The target is a peptidylprolyl isomerase from a fungus of the Dikarya, one of the enzymes that interconvert cis and trans peptide bonds preceding proline. Its site is an aromatic pocket rimmed by loops bearing both polar and hydrophobic residues.

Target sequence: MRSFIPAVIISLAAFAVAKEEAPTDLHIETTFMPEDCKVKAKAGDKIKVHYTGTLFDTGVQFDSSIPRGNPLPLTLGVGQVIKGWDQGLLDMCVGEHRKLTIPAFLAYGERGAGGVIPPNAALVFTTELVSLDSKSPSSDEL

The binder is a nanobody, numbered sequentially and not by an antibody scheme, that starts as: QVQLVESGGGLVQPGRSLRLSCAASGYEVGDHWSAWYRQAPGKQRELVASIKYDGETIYADSVKGRFTISRDNGKNTVYLQMNSLKPEDTAVYYCNVGLGDYWGQGTQVTVSS

Co-folded model of the target and the binder:
């Protein structure tokens, strides 16, 4: 009987050990979309977001709003948060969840931050838009 | 608008102490990490100390045991207590906070005999 030695396994083991490369641009993935999305976040909106932030390379968590139980309030699109958030949270529905994979240049760049984010670190955020306070446009305005 | 105002710098003799303050407005210091950086003339800005949202602290090796970062969430202020100051601690000290990567204007510390 010719049970063959794992030549197939050797073929699979011939894959180079590739380090996972950091993203070169912002990647936005919707991980949950509510059925009823009547209002989407726009630049200038006041929003509250739950989030968990991890380092792309290691998966180590550096920050989260979840243990505090209070979503982070911010004004979207005005530079109150890193560029990857200002771009990646646009058009979120209340109740939508997103995974943002943010290259370093849209986060903290070559400097890093606070000793908790290394230089040139790409970041991963899971986010939930908890609330949205948007100015309601008048139907009479052009 | 987030604003950070550093204060407490000055000219001091070696071995003395200073306490720096960073008063924040438009931002809650207790919700995120905060840090002190410094920049000496002709050098790059370097991390001095940071405090995470959970209160864990990180220090540069050059200041361990001499400097203490803390915060008062009720006053929305981050502090740097600097003891046993050395001429090598001479720099502009900057407060830096959280997700928005906000910076103050800096406060000068000069340690000289």
């Amino acid at each position: 009987m010719r049970s063959f030695i794992p030549a197939v396994i050797i073929s699979l083991a011939a894959f180079a050990v590739a380090k996972e490369e950091a993203p070169t641009d912002l990647h936005i993935e919707t991980t949950f979309m509510p059925e009823d999305c009547k209002v989407k976040a726009k630049a200038g909106d006041k929003i509250k977001v739950h989030y968990t932030g991890t380092l792309f390379d290691t998966g180590v968590q550096f920050d989260s709003s979840i243990p505090r139980g209070n979503p982070l309030p911010l004004t979207l699109g005005v530079g109150q948060v890193i560029k990857g958030w200002d771009q990646g949270l646009l058009d979120m529905c209340v109740g939508e969840h997103r995974k943002l994979t943010i290259p370093a240049f849209l986060a903290y760049g070559e400097r890093g931050a606070g000793g908790v984010i290394p230089p040139n670190a790409a970041l991963v955020f899971t986010t939930e838009l908890v609330s949205l306070d948007s100015k309601s446009p008048s139907s009479d305005e052009l | 608008q987030v604003q950070l105002v550093e204060s407490g710098g000055g000219l001091v003799q070696p071995g003395r102490s200073l306490r720096l303050s960073c008063a924040a407005s438009g931002y809650e210091v207790g919700d995120h990490w905060s840090a002190w950086y410094r920049q000496a003339p002709g050098k790059q800005r370097e991390l001095v100390a940071s405090i995470k949202y959970d209160g864990e602290t990180i220090y540069a090796d050059s200041v361990k045991g001499r400097f203490t970062i803390s915060r008062d969430n009720g006053k929305n202020t981050v502090y740097l207590q600097m003891n046993s100051l050395k001429p090598e601690d001479t720099a502009v000290y900057y407060c830096n906070v959280g997700l928005g990567d906000y910076w103050g204007q800096g406060t000068q510390v000069t340690v000289s005999s």

Every structure and binding outcome described here is computed, not measured.

The first design carries D31N/G100L/D101L. The binder's Asp31 hydrogen-bonds through its backbone to target Arg68, Gly100 grazes the target loop around Gln80, and Asp101 meets target Tyr108 and forms a salt bridge with Arg111. Predicted binding is stronger, and this becomes the parent sequence. Asn31 rests against Arg68 and Leu100 makes little contact, while Leu101 covers target Gln80, Val81, Ile82 and Tyr108, pairing backbones with Gln80. Burying that largely hydrophobic patch may outweigh the lost salt bridge, though no swap is tested alone.

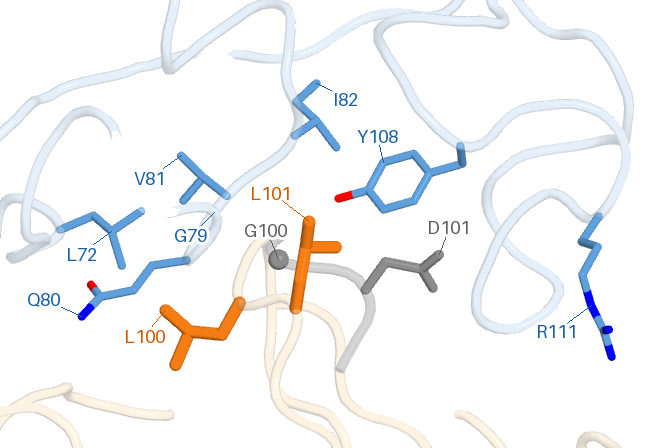
D101L and G100L near target Gln80, Ile82, Tyr108 and Arg111, with old side chains gray, new ones orange and target residues blue. Dashes in these pictures mark polar contacts in a single prediction; the text follows the consensus of the predictions, so the two can differ.

G30Q/N31Q/L99I alters two binder residues beside target Arg68, along with Leu99, which sits among target Tyr51, Leu72, Trp85 and Phe125. Predicted binding is essentially unchanged, so the parent sequence stays. Both glutamines touch Arg68, and Ile99 keeps leucine's partners, suggesting that the pocket accepts either isomer.

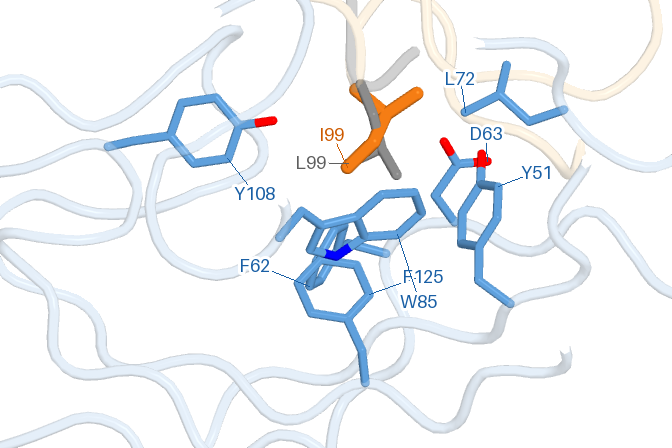
L99I among target Tyr51, Leu72, Trp85 and Phe125.

E28D shortens an acidic CDR1 side chain that hydrogen-bonds to target Asn70. The predicted effect is positive, and the swap is kept. Asp28 retains that bond and adds a salt bridge to target Arg68, probably because the shorter chain places its carboxylate within reach of both.

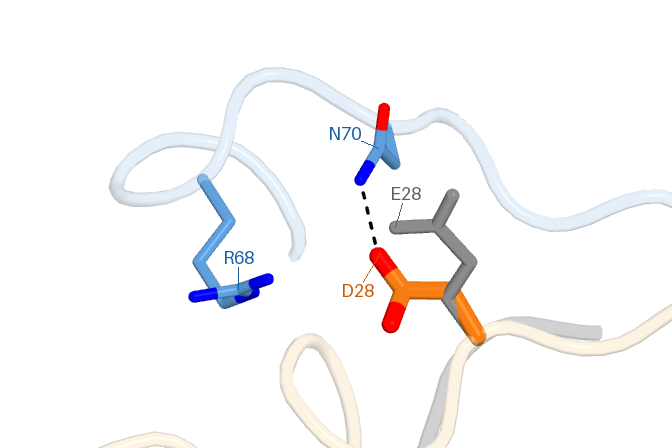
E28D beside target Arg68 and Asn70.

Y53Q/G98F replaces the binder's Tyr53, which lies over target Gln61, Phe62, Asp63 and Pro67, and Gly98, which brushes target Tyr108. Predicted binding is much weaker. Gln53 makes only a hydrogen bond to Asp63, while Phe98 reaches target Phe62, Tyr108, Ala113 and Ile117. The binder's Asp28 loses its salt bridge and hydrogen bond, so the added ring may be shifting the nanobody.

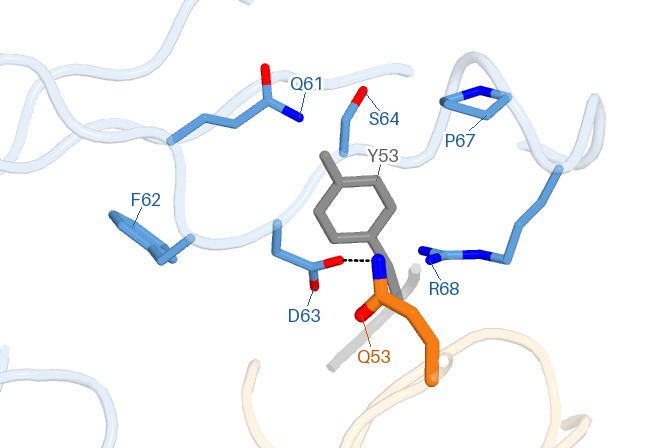
Y53Q near target Gln61, Phe62, Asp63 and Pro67.

K52R/Y53L/L101R changes the same tyrosine, its lightly engaged neighbor Lys52, and Leu101 on the target's Gln80 loop. The predicted effect is negative. Arg52 and Arg101 hydrogen-bond to the target backbone at Gln61 and Ala107, respectively, but Leu53 makes scant contact and the binder's Trp33 leaves target Tyr108 and Ile117. Placing a charge against target Val81 and Ile82 may also carry a cost.

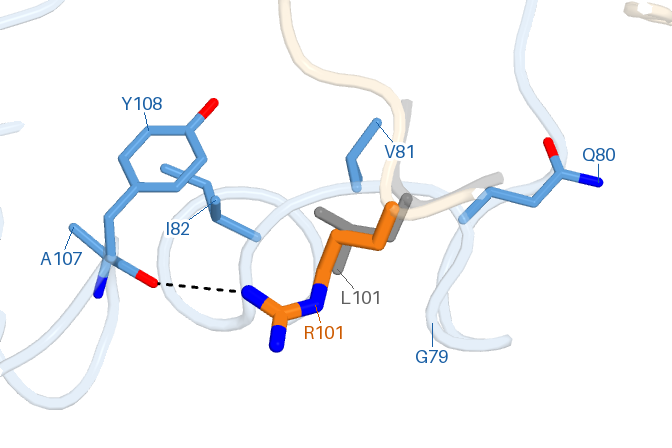
L101R with target Gln80, Val81, Ile82 and Ala107.

Next comes N31K/K52S/L100I. In the parent sequence, Asn31 touches target Arg68 and bonds to the Asn70 backbone, Lys52 skims the surface, and Leu100 rests on target Leu72. Predicted binding is far weaker, and the nanobody cannot be placed reliably. Repulsion between Lys31 and Arg68 is conceivable, but there are no dependable contacts to check.

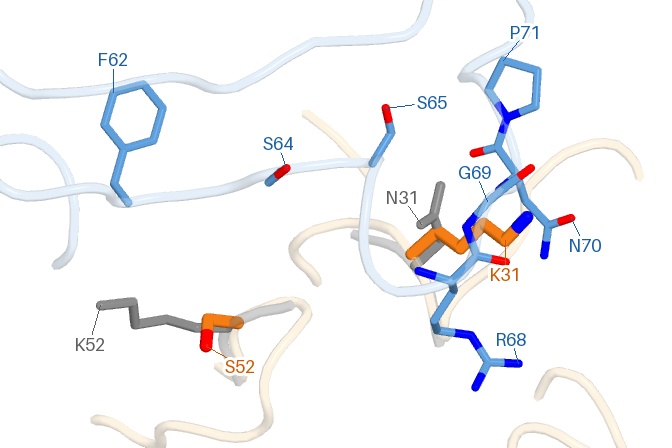
N31K and K52S, overlaid on the parent's pose, near target Phe62, Arg68 and Asn70.

W33F/Y53L trims two binder aromatics: Trp33, against target Tyr108 and the loop from Ala113 to Ile117, and Tyr53, over target Gln61 to Asp63. This design has stronger predicted binding and becomes the parent sequence. Phe33 spans target Phe62, Asp63, Ala113, Val116 and Ile117, with a backbone hydrogen bond to Asp63. Leu53 contacts Phe62 and Asp63, and the binder's Asn31 now pairs backbones with target Ser64. The smaller residues may let CDR1 settle closer. Since Y53L also appears in a design predicted to bind more weakly, its value may depend on its neighbors.

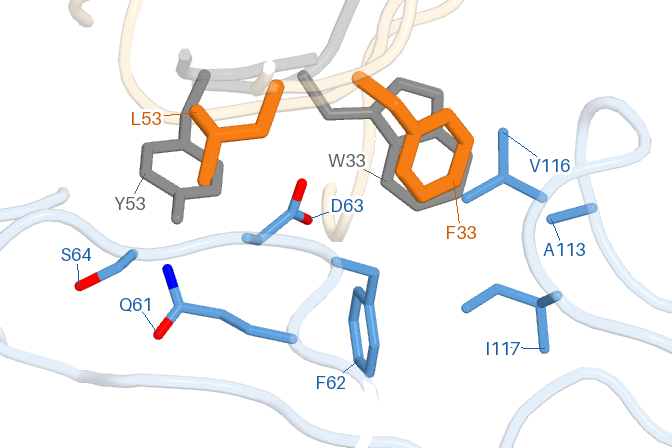
W33F and Y53L with target Phe62, Asp63, Val116 and Ile117.

In G26Y/H32W/K52E, the binder residues replaced are Gly26, just reaching target Pro73; His32, touching target Asp63 and hydrogen-bonded to Tyr51; and Lys52, now against target Val116. The predicted effect is strongly negative, and no trustworthy pose emerges. Tryptophan may be too large for the histidine's place, although the other swaps could equally be responsible.

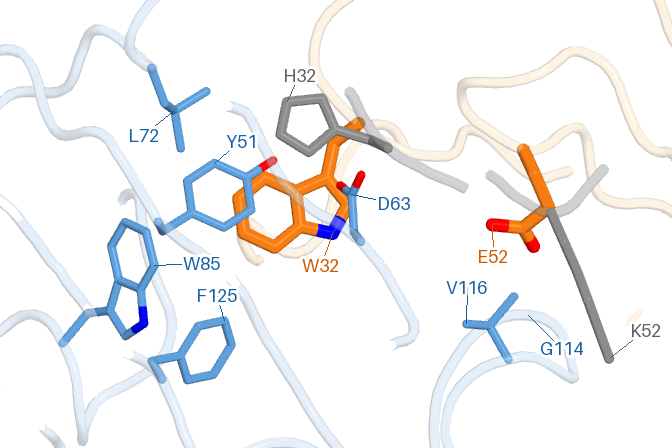
H32W and K52E near target Tyr51, Asp63 and Val116.

L99G removes the binder side chain lodged among target Val81, Ile82, Trp85 and Phe125. Predicted binding becomes much weaker. Gly99 only grazes target Tyr108, and the binder's Leu101 loses its packing against Gln80. This single swap argues that the pocket needs a hydrophobic occupant.

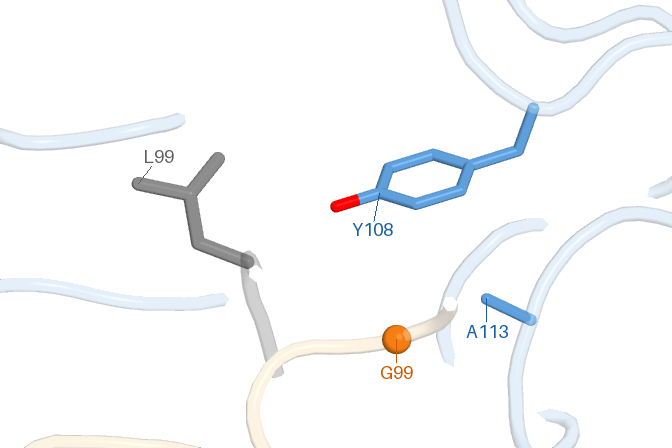
L99G near target Tyr108 and Ala113, with the parent overlaid on the new pose.

F33V puts a small, branched residue where the binder's ring bridges target Phe62 and Asp63 to the Val116 loop. The result is a large negative predicted effect. Val33 holds only Val116, and CDR1 loses its salt bridge to target Arg68 and its backbone bond to Ser64. Valine seems too short to span the gap.

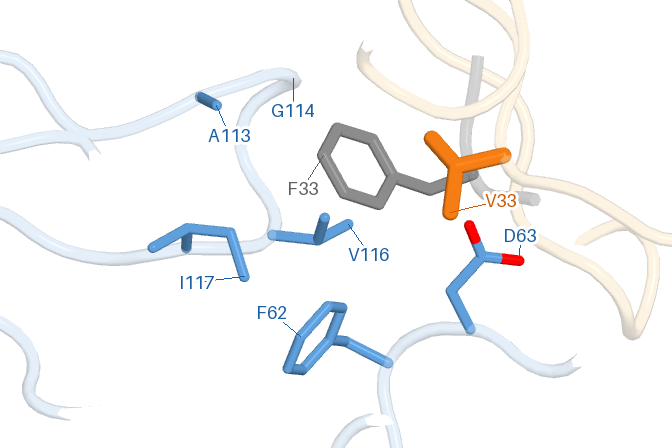
F33V among target Phe62, Asp63, Ala113 and Val116.

Y102F takes the hydroxyl from a binder tyrosine that scarcely reaches target Gln80. Predicted binding is far weaker. Phe102 has no persistent partner, while the binder's Phe33 loses target Asp63 and Leu53 loses target Phe62. The local contacts do not explain so large a change.

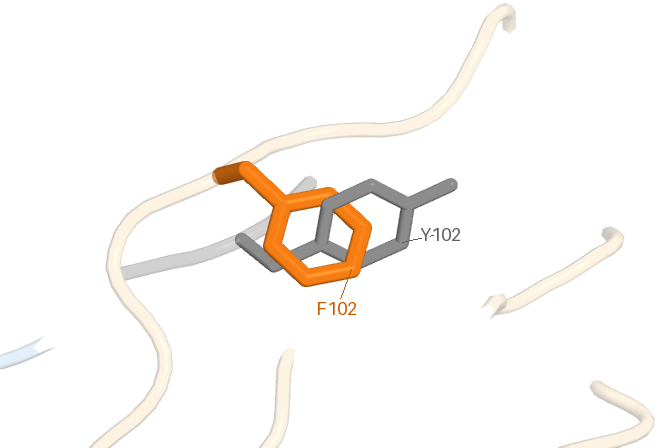
Y102F, with no target residue near enough to draw.

N31T replaces the binder asparagine that lies against target Ser64 and Ser65 and hydrogen-bonds to the backbones of Ser64 and Asn70. Its predicted effect is strongly negative. Thr31 merely touches target Arg68. A side chain that branches near the backbone and lacks an amide probably cannot support the same bonding geometry.

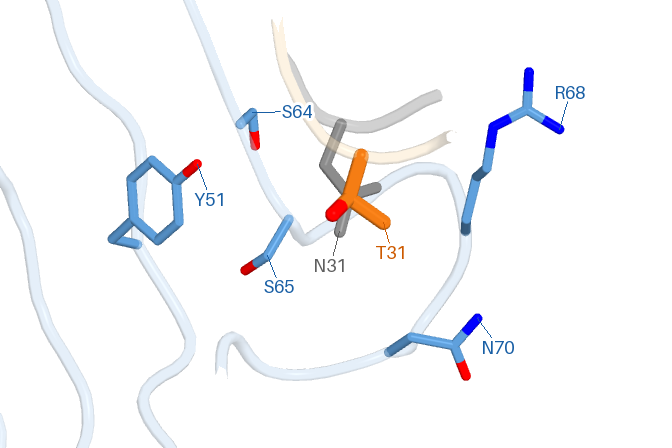
N31T beside target Ser64, Ser65, Arg68 and Asn70.

I58T changes a CDR2 residue at the fringe of target Gly114, Gly115 and Val116. Much weaker predicted binding follows. Thr58 brushes only Gly114, and the binder's Asn31 loses target Ser64 and Ser65. The pose may shift, but the slight contacts at position 58 offer no clear cause.

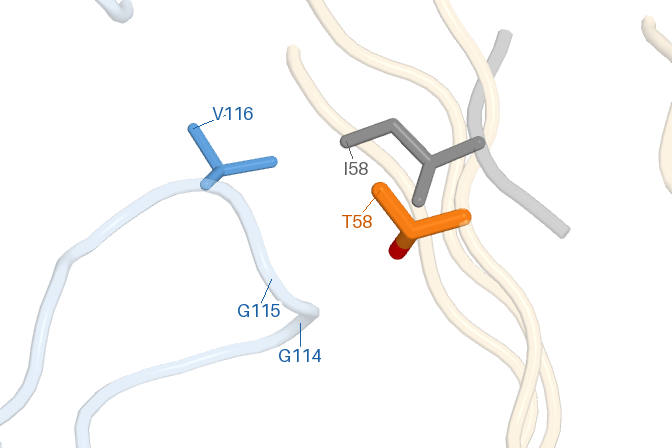
I58T near target Gly114, Gly115 and Val116.

G30S/N31F/L53V alters the binder's Gly30 near target Arg68, Asn31 on the two target serines, and Leu53 on target Phe62 and Asp63. The predicted effect is large and negative. Ser30 stays peripheral, Phe31 moves to target Asn70, Leu72 and Pro73, and Val53 meets Arg68. The binder's Asp28 loses its salt bridge and hydrogen bond, suggesting that the new packing is poor compensation for the polar network.

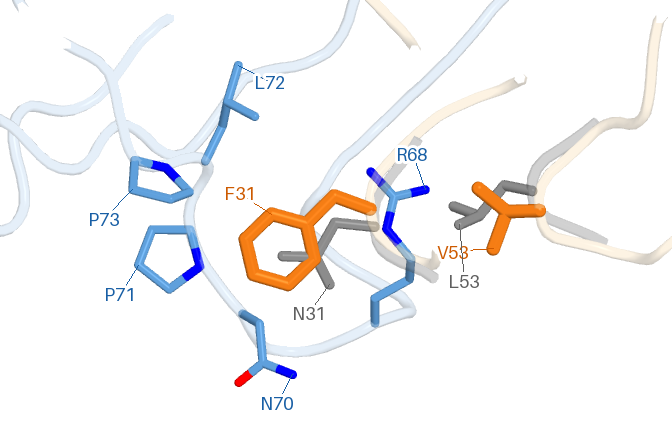
N31F and L53V near target Arg68, Asn70 and Leu72, with the parent overlaid on the new pose.

G98I adds a side chain where the binder's backbone hydrogen-bonds to target Tyr108. Predicted binding is much weaker. Ile98 keeps the bond and touches target Phe62, Asp63, Ala113 and Ile117, yet the binder's Asn31 leaves both serines. As with phenylalanine here, local gains accompany losses in CDR1, implying that bulk wedges the binder out of position.

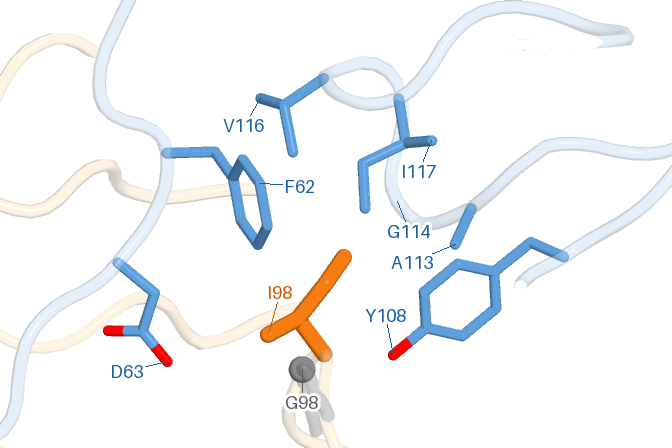
G98I among target Phe62, Asp63, Tyr108 and Ile117.

N31Q/L53S/L101I changes the binder residues facing target Ser64, Phe62 and the Gln80 loop, respectively. The predicted effect is strongly negative. Gln31 keeps the bond to target Asn70 but loses Ser64, Ser53 finds no steady partner, and Ile101 preserves most of leucine's contacts. Because Gln31 appears earlier in a neutral design, the cost may lie in lost packing at position 53, or in the Ser64 bond that the earlier parent lacks.

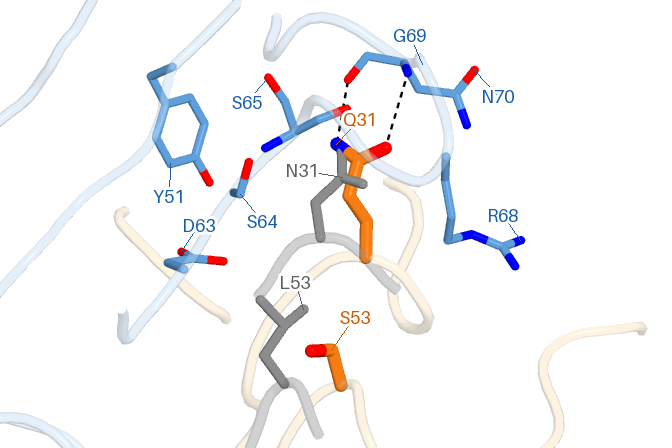
N31Q and L53S near target Asp63, Ser64, Arg68 and Asn70.

The best design overall carries E28D/D31N/W33F/Y53L/G100L/D101L, with a confidently modelled interface and far stronger predicted binding than the start.

Final sequence: QVQLVESGGGLVQPGRSLRLSCAASGYDVGNHFSAWYRQAPGKQRELVASIKLDGETIYADSVKGRFTISRDNGKNTVYLQMNSLKPEDTAVYYCNVGLLLYWGQGTQVTVSS

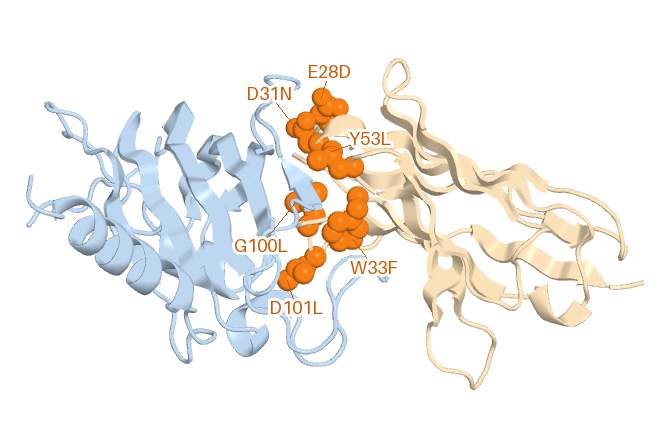
The final complex, with the target pale blue, the binder pale orange and side chains that differ from the start as orange spheres.

The predictions favor a binder with an aliphatic residue such as leucine at 99, filling the pocket at target Trp85 and Phe125, and another at 101 covering Val81 and Ile82. They favor phenylalanine at 33, accompanied by leucine at 53, against target Phe62 and Asp63. The polar rim is best matched by short polar binder residues: Asp28 for target Arg68 and Asn70, Asn31 for target Ser64 and Asn70, and probably His32 for target Tyr51.

They disfavor bulk at binder position 98, very small residues at 33 or 99, and swaps that disturb the CDR1 hydrogen bonds. The binder's Ile58 and Tyr102 are also worth keeping, despite how little of the target they touch.